# Side-chain changes in a minibinder for a bacterial pentapeptide repeat protein

The site on this bacterial pentapeptide repeat-containing protein posed a mixed chemical problem. A helix presented methionine and tyrosine side chains, while the neighboring loops and N-terminal segment offered arginines and backbone groups. A binder had to cover the nonpolar surface while supplying partners for the polar groups it took out of water.

Target sequence: MNRQPQIFTSELYQLLRLGEIEEFNARIASGETINLQGANLRGSDLRGLDADNLDFTDAYFRQADLRGLDLRNCKLEGASIHNAHISGTYFPENISSAEIMMSLQYGTRMRCNK

Starting 74-residue minibinder: SFLAYVLKNIAEYKKKVDGESMPEAVAKVVKSLFLKEHGKLSKEEKEKQKKIYRDFLSENFADGHEIFELAFIN

Predicted structure:
């Protein structure tokens, strides 16, 4: 498992980095797939993202804008959210509030209850 | 757990020190704990322990690679 933020060459990934969320959603809805494990999304404005079934294992959301996102149906094991904006964000039921708060405050990787 | 112990030490450190990034603060705390626990070991044993700390930081902190470099390489 890569333990550094990954910058991928995929056009689909670059749409997320650029905040082109409507286009990203449209391409996923058309059947395109992507592996976002370990993805560097630090500072990205992700508002409006349809996150259902996406795999953000070990992804990096430091200072990202996650406000209003529904993340309940994506994988977030090992993801980190130091100083992210999370007002109105729904997290998967298997991540405790303590894990979320530690990650916000200290940049720890969130651990899921199994 | 060791993570809880490290986080407690980071919280105490930040009460006394201001103006550092979180990776910098964690690195200083982790280096201090390393020297306290392993400082008298041989060079070979220290390198073995550093690998354990690298894995610990990588598993538990998003910036674990940067923290390890700040604490033990730079």
């Amino acid at each position: 498992m890569n333990r550094q933020p990954q910058i991928f060459t995929s056009e689909l990934y670059q749409l997320l980095r650029l905040g082109e969320i409507e286009e990203f959603n449209a391409r996923i809805a058309s059947g395109e797939t992507i592996n976002l494990q370990g993805a560097n999304l630090r500072g990205s404005d992700l508002r409006g993202l349809d996150a259902d079934n996406l795999d953000f294992t070990d992804a990096y959301f430091r200072q990202a804008d996650l406000r209003g996102l529904d993340l309940r149906n994506c994988k977030l094991e090992g993801a980190s959210i130091h100083n992210a904006h999370i007002s109105g964000t729904y997290f998967p039921e298997n991540i405790s509030s303590a894990e979320i708060m530690m990650s916000l405050q200290y940049g720890t990787r969130m651990r899921c209850n199994k | 757990s060791f993570l809880a112990y490290v986080l407690k030490n980071i919280a105490e450190y930040k009460k006394k020190v201001d103006g550092e990034s979180m990776p910098e603060a964690v690195a200083k705390v982790v280096k201090s704990l390393f020297l306290k626990e392993h400082g008298k070991l041989s060079k070979e044993e220290k390198e073995k322990q550093k690998k354990i700390y690298r894995d610990f930081l990588s598993e538990n902190f998003a910036d674990g690679h940067e923290i390890f470099e700040l604490a033990f390489i730079n």

All structures and binding effects described here were computed, and they would need to be confirmed by experiment.

In the starting design, binder L7, I10 and M22 gathered around target Y106. Binder residues 58 to 65, running from helix 3 through a loop into helix 4, met the target's loops and N-terminal segment. Each variant was made from the best design up to that point, called the baseline, and compared with it.

## 1. A62L

Binder A62, in the loop after helix 3, rested against target Y60 and shared a backbone hydrogen bond with target G107. Of the starting design and the A62L variant, the better predicted binder was the starting design, by a wide margin.

The variant could not be placed reliably on the target, so its contacts were unknown. Leucine was probably too bulky for a spot where the two backbones came so close.

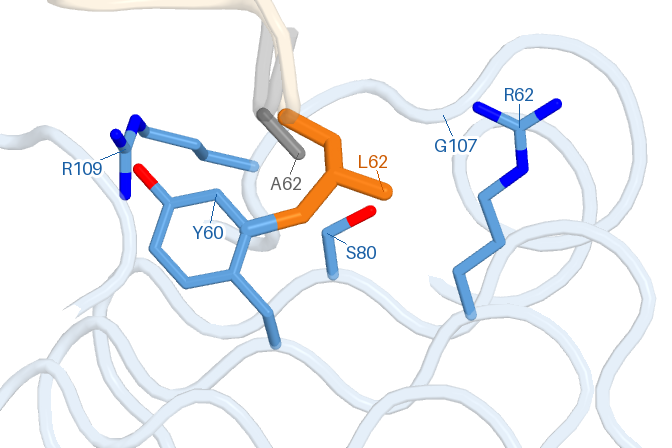
A62L is shown with target Y60, R62, S80, G107 and R109, with the old side chain in gray, the new one in orange and target residues in blue. Each close-up shows one of several predicted models, with close polar atoms joined by dashes; the text counts only contacts that most of the models share.

## 2. S58W

Binder S58, in helix 3, hydrogen-bonded to target R109 through its backbone. The computed effect of changing it to tryptophan was favorable, and S58W entered the baseline.

W58 kept the backbone bond and also lay against target M1. An aromatic side chain may have covered this edge of the interface better than a small hydroxyl, or suited the helix better than serine did.

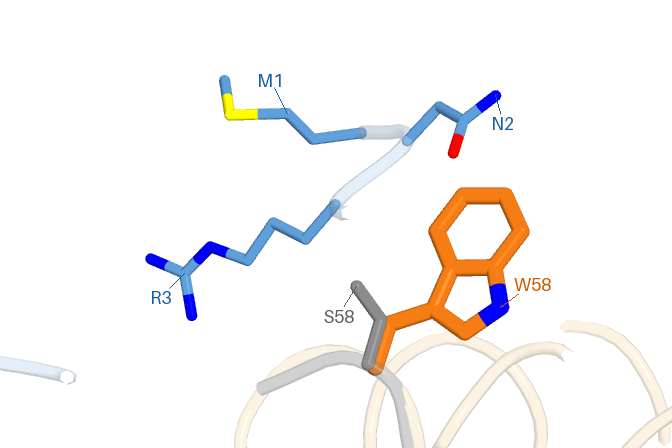
S58W is shown beside target M1, N2 and R3.

## 3. M22F

Binder M22, in helix 2, leaned on target Y106. Modelling M22F gave severely impaired binding, and methionine stayed.

No dependable bound structure emerged. Methionine is slender and can bend around a neighboring ring, so a rigid phenyl group may have been unable to fit the same space despite being nonpolar too.

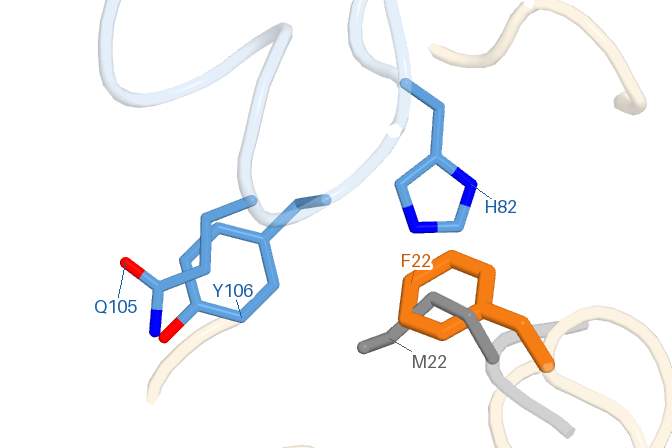
M22F is shown with target H82, Q105 and Y106.

## 4. L7V

L7V shortened a binder side chain in helix 1 that touched target M102 and Y106. Between the baseline and this variant, neither was clearly the better predicted binder, so leucine was retained.

V7 reached the same target residues, and binder M22 picked up a contact with target H82. The patch apparently tolerated a smaller hydrocarbon side chain.

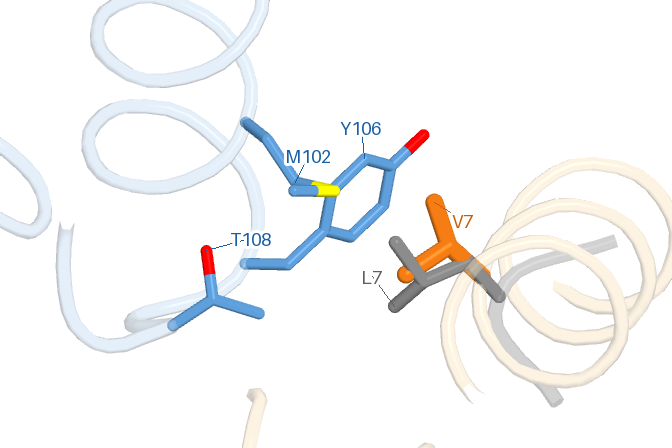
L7V is shown with target M102, Y106 and T108.

## 5. L7E and F61V

This variant changed binder L7, which lay against target M102 and Y106, together with binder F61, a loop residue resting on target T108. The predicted effect on binding was strongly detrimental, and neither change was kept.

The modelled complex was too uncertain to interpret. Glutamate may have put a charge against nonpolar surface, and valine may have left a gap over target T108, but the two effects could not be separated.

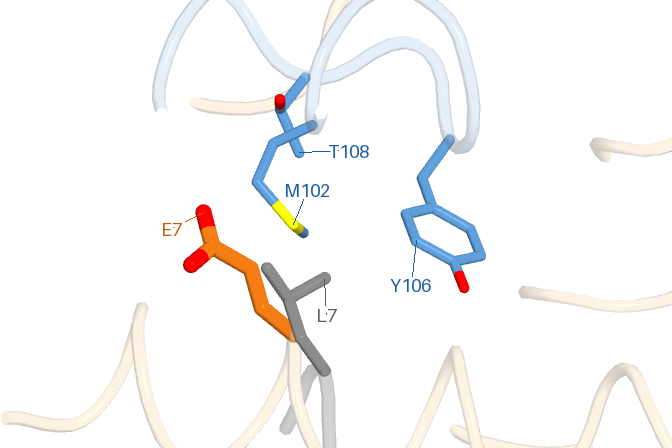
The L7E change is shown with target M102, Y106 and T108.

## 6. W58Y

W58Y exchanged one aromatic residue for another where the binder touched target M1 and made a backbone bond to target R109. The calculation indicated essentially unaltered binding, and tryptophan remained.

Y58 preserved the backbone bond but lost the contact with target M1. That contact therefore seemed dispensable, and was unlikely to be the whole reason tryptophan had outperformed serine.

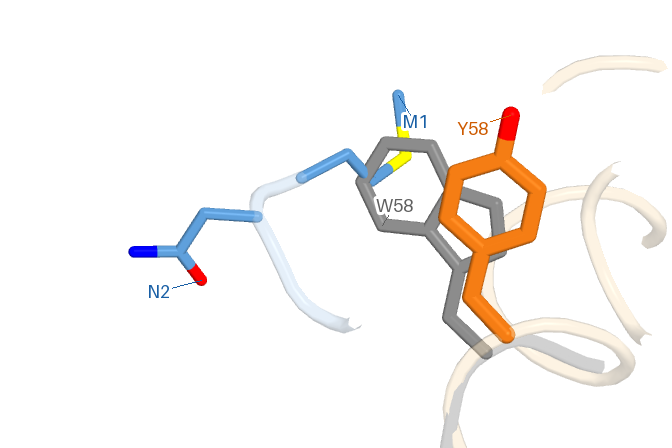
W58Y is shown beside target M1 and N2.

## 7. A11I

Binder A11, in helix 1, only grazed target Y106. Of the baseline and the A11I variant, the baseline was expected to bind better, and it was retained.

Isoleucine had just as little contact with the tyrosine, while the backbone of binder E59 gained a hydrogen bond to target R109. These contacts did not explain the decline. One possibility was that a beta-branched residue suited the helix less well than alanine.

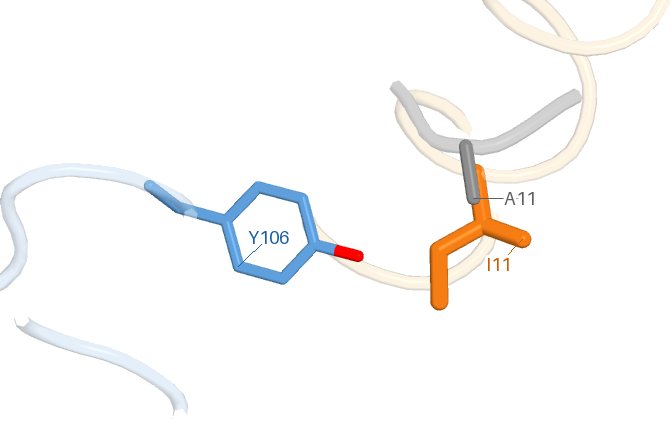
A11I is shown with target Y106.

## 8. S32E and H65E

Glutamate replaced both binder S32, a helix 2 residue with no persistent target contact, and binder H65, a helix 4 residue lying against target Q4. The modelled effect on binding was detrimental, and both changes were dropped.

E32 likewise found no lasting partner on the target, and E65 still touched target Q4. A carboxylate may have fitted the target's N-terminal segment less well than the histidine ring, although an indirect effect of S32E could not be excluded.

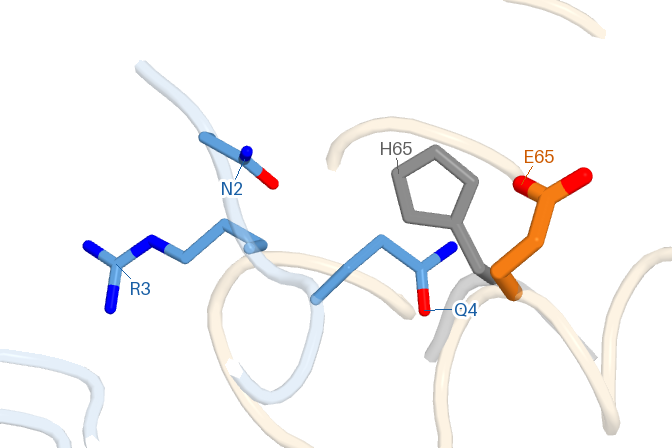
The H65E change is shown with target N2, R3 and Q4.

## 9. A62G

A62G removed the binder methyl group that touched target Y60, next to the backbone bond with target G107. The prediction was greatly improved binding, and A62G joined S58W in the baseline.

G62 kept the backbone bond and gave up the tyrosine contact. Neighboring binder D63 now lay against target Y60 and hydrogen-bonded to it, and binder M22 reached target H82. Glycine's small size and conformational freedom probably let the loop settle so that the aspartate could engage the tyrosine.

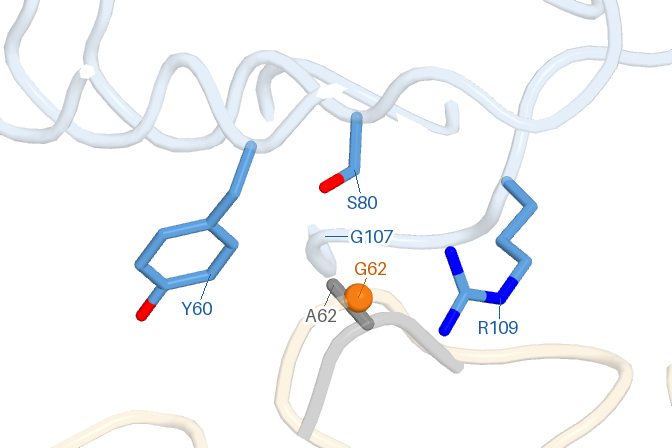
A62G is shown with target Y60, S80, G107 and R109.

## 10. I10V and V26I

Binder I10, in helix 1, contacted target Y106, whereas binder V26, in helix 2, had no consistent partner on the target. Of the baseline and the variant carrying I10V and V26I, the better predicted binder was the variant, which became the new baseline.

V10 still met target Y106, and I26 now brushed it. Trimming one side chain while extending the other may have improved the fit around the ring, but neither change was tested alone.

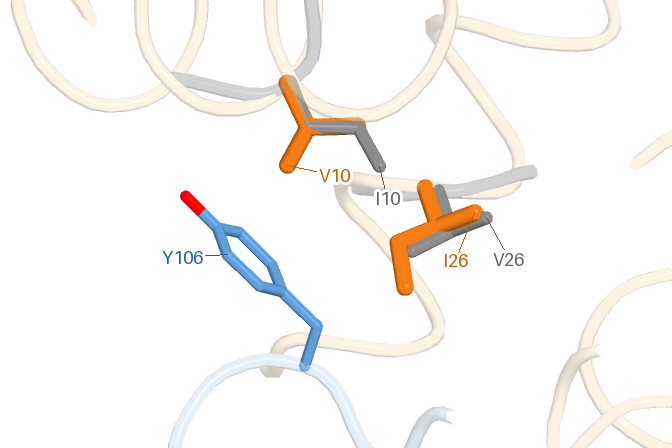
I10V and V26I are shown with target Y106.

## 11. M22E

In this baseline, binder M22 sat against target H82 and Y106. The computed effect of M22E on binding was highly unfavorable, and the change was discarded.

E22 touched target H82 but no longer Y106. Binder E59 lost its backbone bond to target R3 and gained a backbone bond and a salt bridge with target R111, while binder H65 lost its packing against target N2. The likely cost lay in replacing nonpolar cover for the tyrosine with a charged group that prefers water.

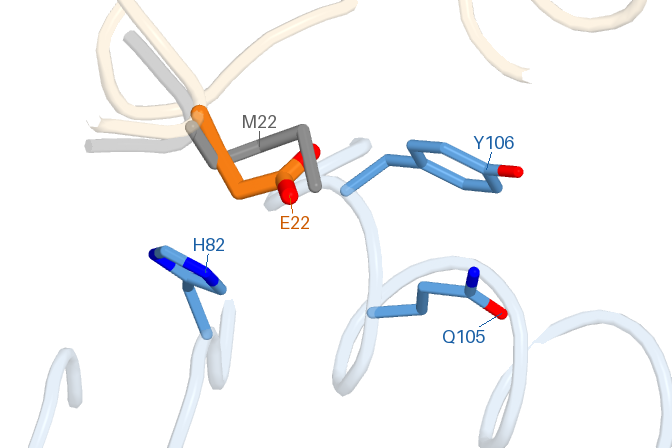
M22E is shown with target H82, Q105 and Y106.

## 12. H65G

Binder H65 lay along target N2, R3 and Q4 and hydrogen-bonded to N2. Modelling H65G indicated impaired binding, so histidine was kept.

Glycine retained only a glancing contact with target Q4. Binder D63 let go of target Y60, and binder E59 exchanged its backbone bond to target R3 for a backbone bond and a salt bridge with target R111. The backbone of binder G62 also bonded to target R42. These gains apparently did not replace the ring's hold on the N-terminal segment, and glycine may also have loosened helix 4.

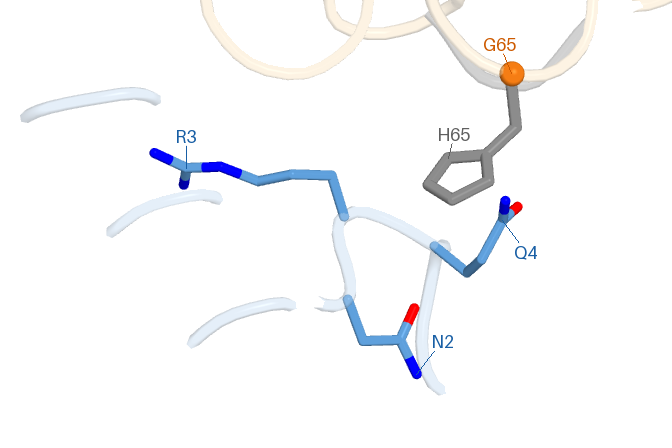
H65G is shown with target N2, R3 and Q4.

## 13. N60Y

Binder N60, at the end of helix 3, paired backbone to backbone with target R109. Between the baseline and the N60Y variant, the stronger predicted binder was the baseline, and asparagine stayed.

The new tyrosine kept that pairing. However, binder E59 lost its backbone bond to target R3, and binder D63 left target Y60 while gaining a salt bridge with target R42. The large ring made no new contact of its own and may have displaced its neighbors.

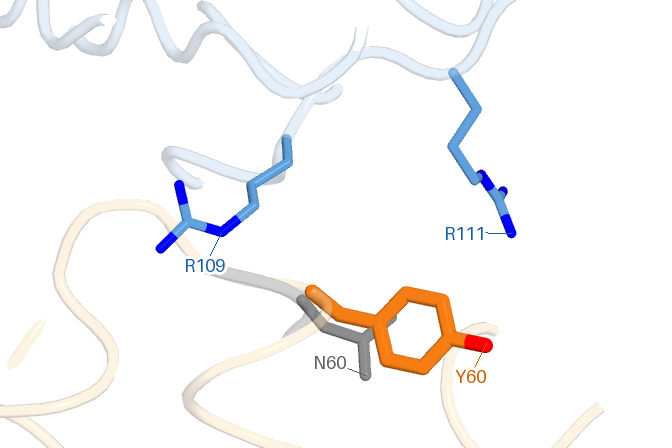
Binder N60Y is shown with target R109 and R111.

## 14. P23D and G62S

P23D altered a binder helix 2 residue that just skimmed target R62, and G62S altered the loop glycine bonded to the backbone of target G107. Their joint effect on predicted binding was severely detrimental, and neither was carried forward.

D23 formed a salt bridge with target R62. S62 kept the backbone pairing, touched target Y60, and added hydrogen bonds to target S80 and the G107 backbone. Meanwhile, binder D63 traded target Y60 for a salt bridge with target R42, and binder E59 lost its backbone bond to target R3. Restoring a side chain at binder position 62 plausibly disturbed the loop, though P23D may have contributed to the loss.

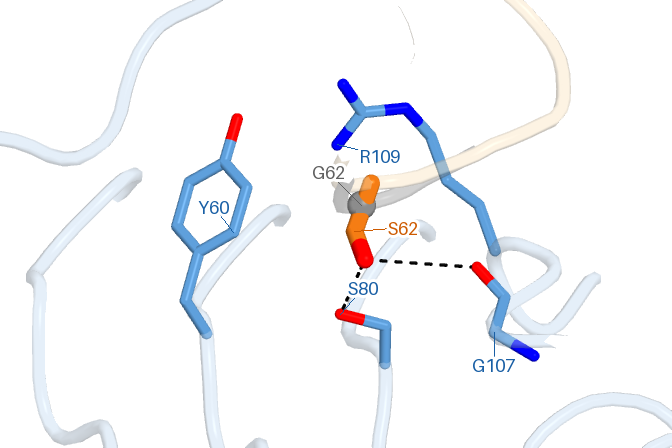
The G62S change is shown with target Y60, S80, G107 and R109.

## 15. N60S

N60S put a smaller polar residue where the binder's backbone paired with that of target R109. Computed binding was about the same, and the baseline did not change.

S60 maintained the pairing, and binder L3 gained a contact with target T108. Because the hydrogen bond used main-chain atoms, one compact polar side chain could probably stand in for another.

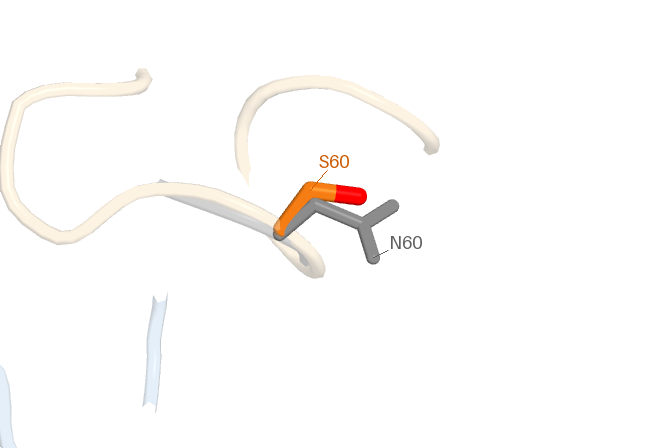
N60S is shown in close-up, with no target residue near enough to be drawn.

## 16. G62A

G62A returned a methyl group to the binder loop residue that bonded to the backbone of target G107. Of the baseline and this variant, the baseline was predicted to bind far better, and glycine remained.

A62 kept the bond and again touched target Y60. Binder D63 lost its packing and hydrogen bond with that tyrosine and formed a salt bridge with target R42, while binder E59 lost its backbone bond to target R3. This single change supported the inference that even a methyl group obstructed the preferred loop arrangement.

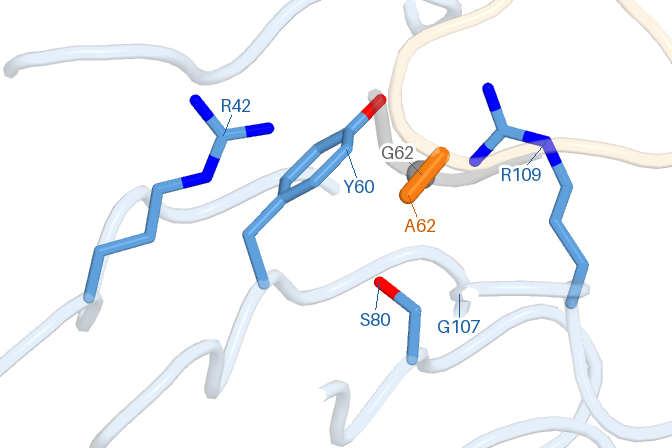
G62A is shown with target R42, Y60, S80, G107 and R109.

## The final design and what the predictions favored

The best design overall carried I10V, V26I, S58W and A62G. It was predicted to bind far better than the start, and its interface was modelled with confidence.

Final sequence: SFLAYVLKNVAEYKKKVDGESMPEAIAKVVKSLFLKEHGKLSKEEKEKQKKIYRDFLWENFGDGHEIFELAFIN

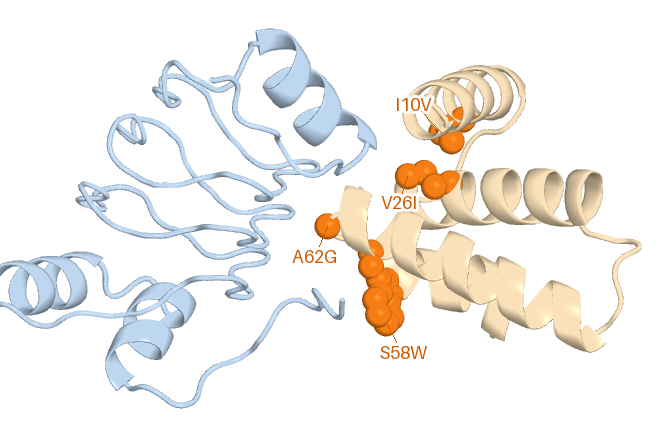
The whole final complex is shown with the target in pale blue, the binder in pale orange and the side chains that differ from the start as orange spheres.

Around target Y106, the predictions favored a fitted cluster of nonpolar side chains. This meant leucine or valine at binder position 7, flexible methionine at 22, and V10 with I26 as a pair.

Along the target's loops, they favored close backbone pairing, with glycine at binder position 62 as the clearest preference. Binder position 60 accepted asparagine or serine, position 58 did well with tryptophan or tyrosine, and histidine at 65 suited the target's N-terminal segment. In the final model, binder F61 covered target T108, and acidic binder residues met the arginines: E59 paired with target R3, and D63 and E66 with target R62. None of those four binder residues was changed on its own.

The predictions argued against phenylalanine or glutamate at binder position 22, isoleucine at 11, tyrosine at 60 and glycine at 65. The combinations L7E with F61V, S32E with H65E, and P23D with G62S were also disfavored. Above all, the predictions favored leaving binder position 62 without a side chain, even where one would have made additional contacts.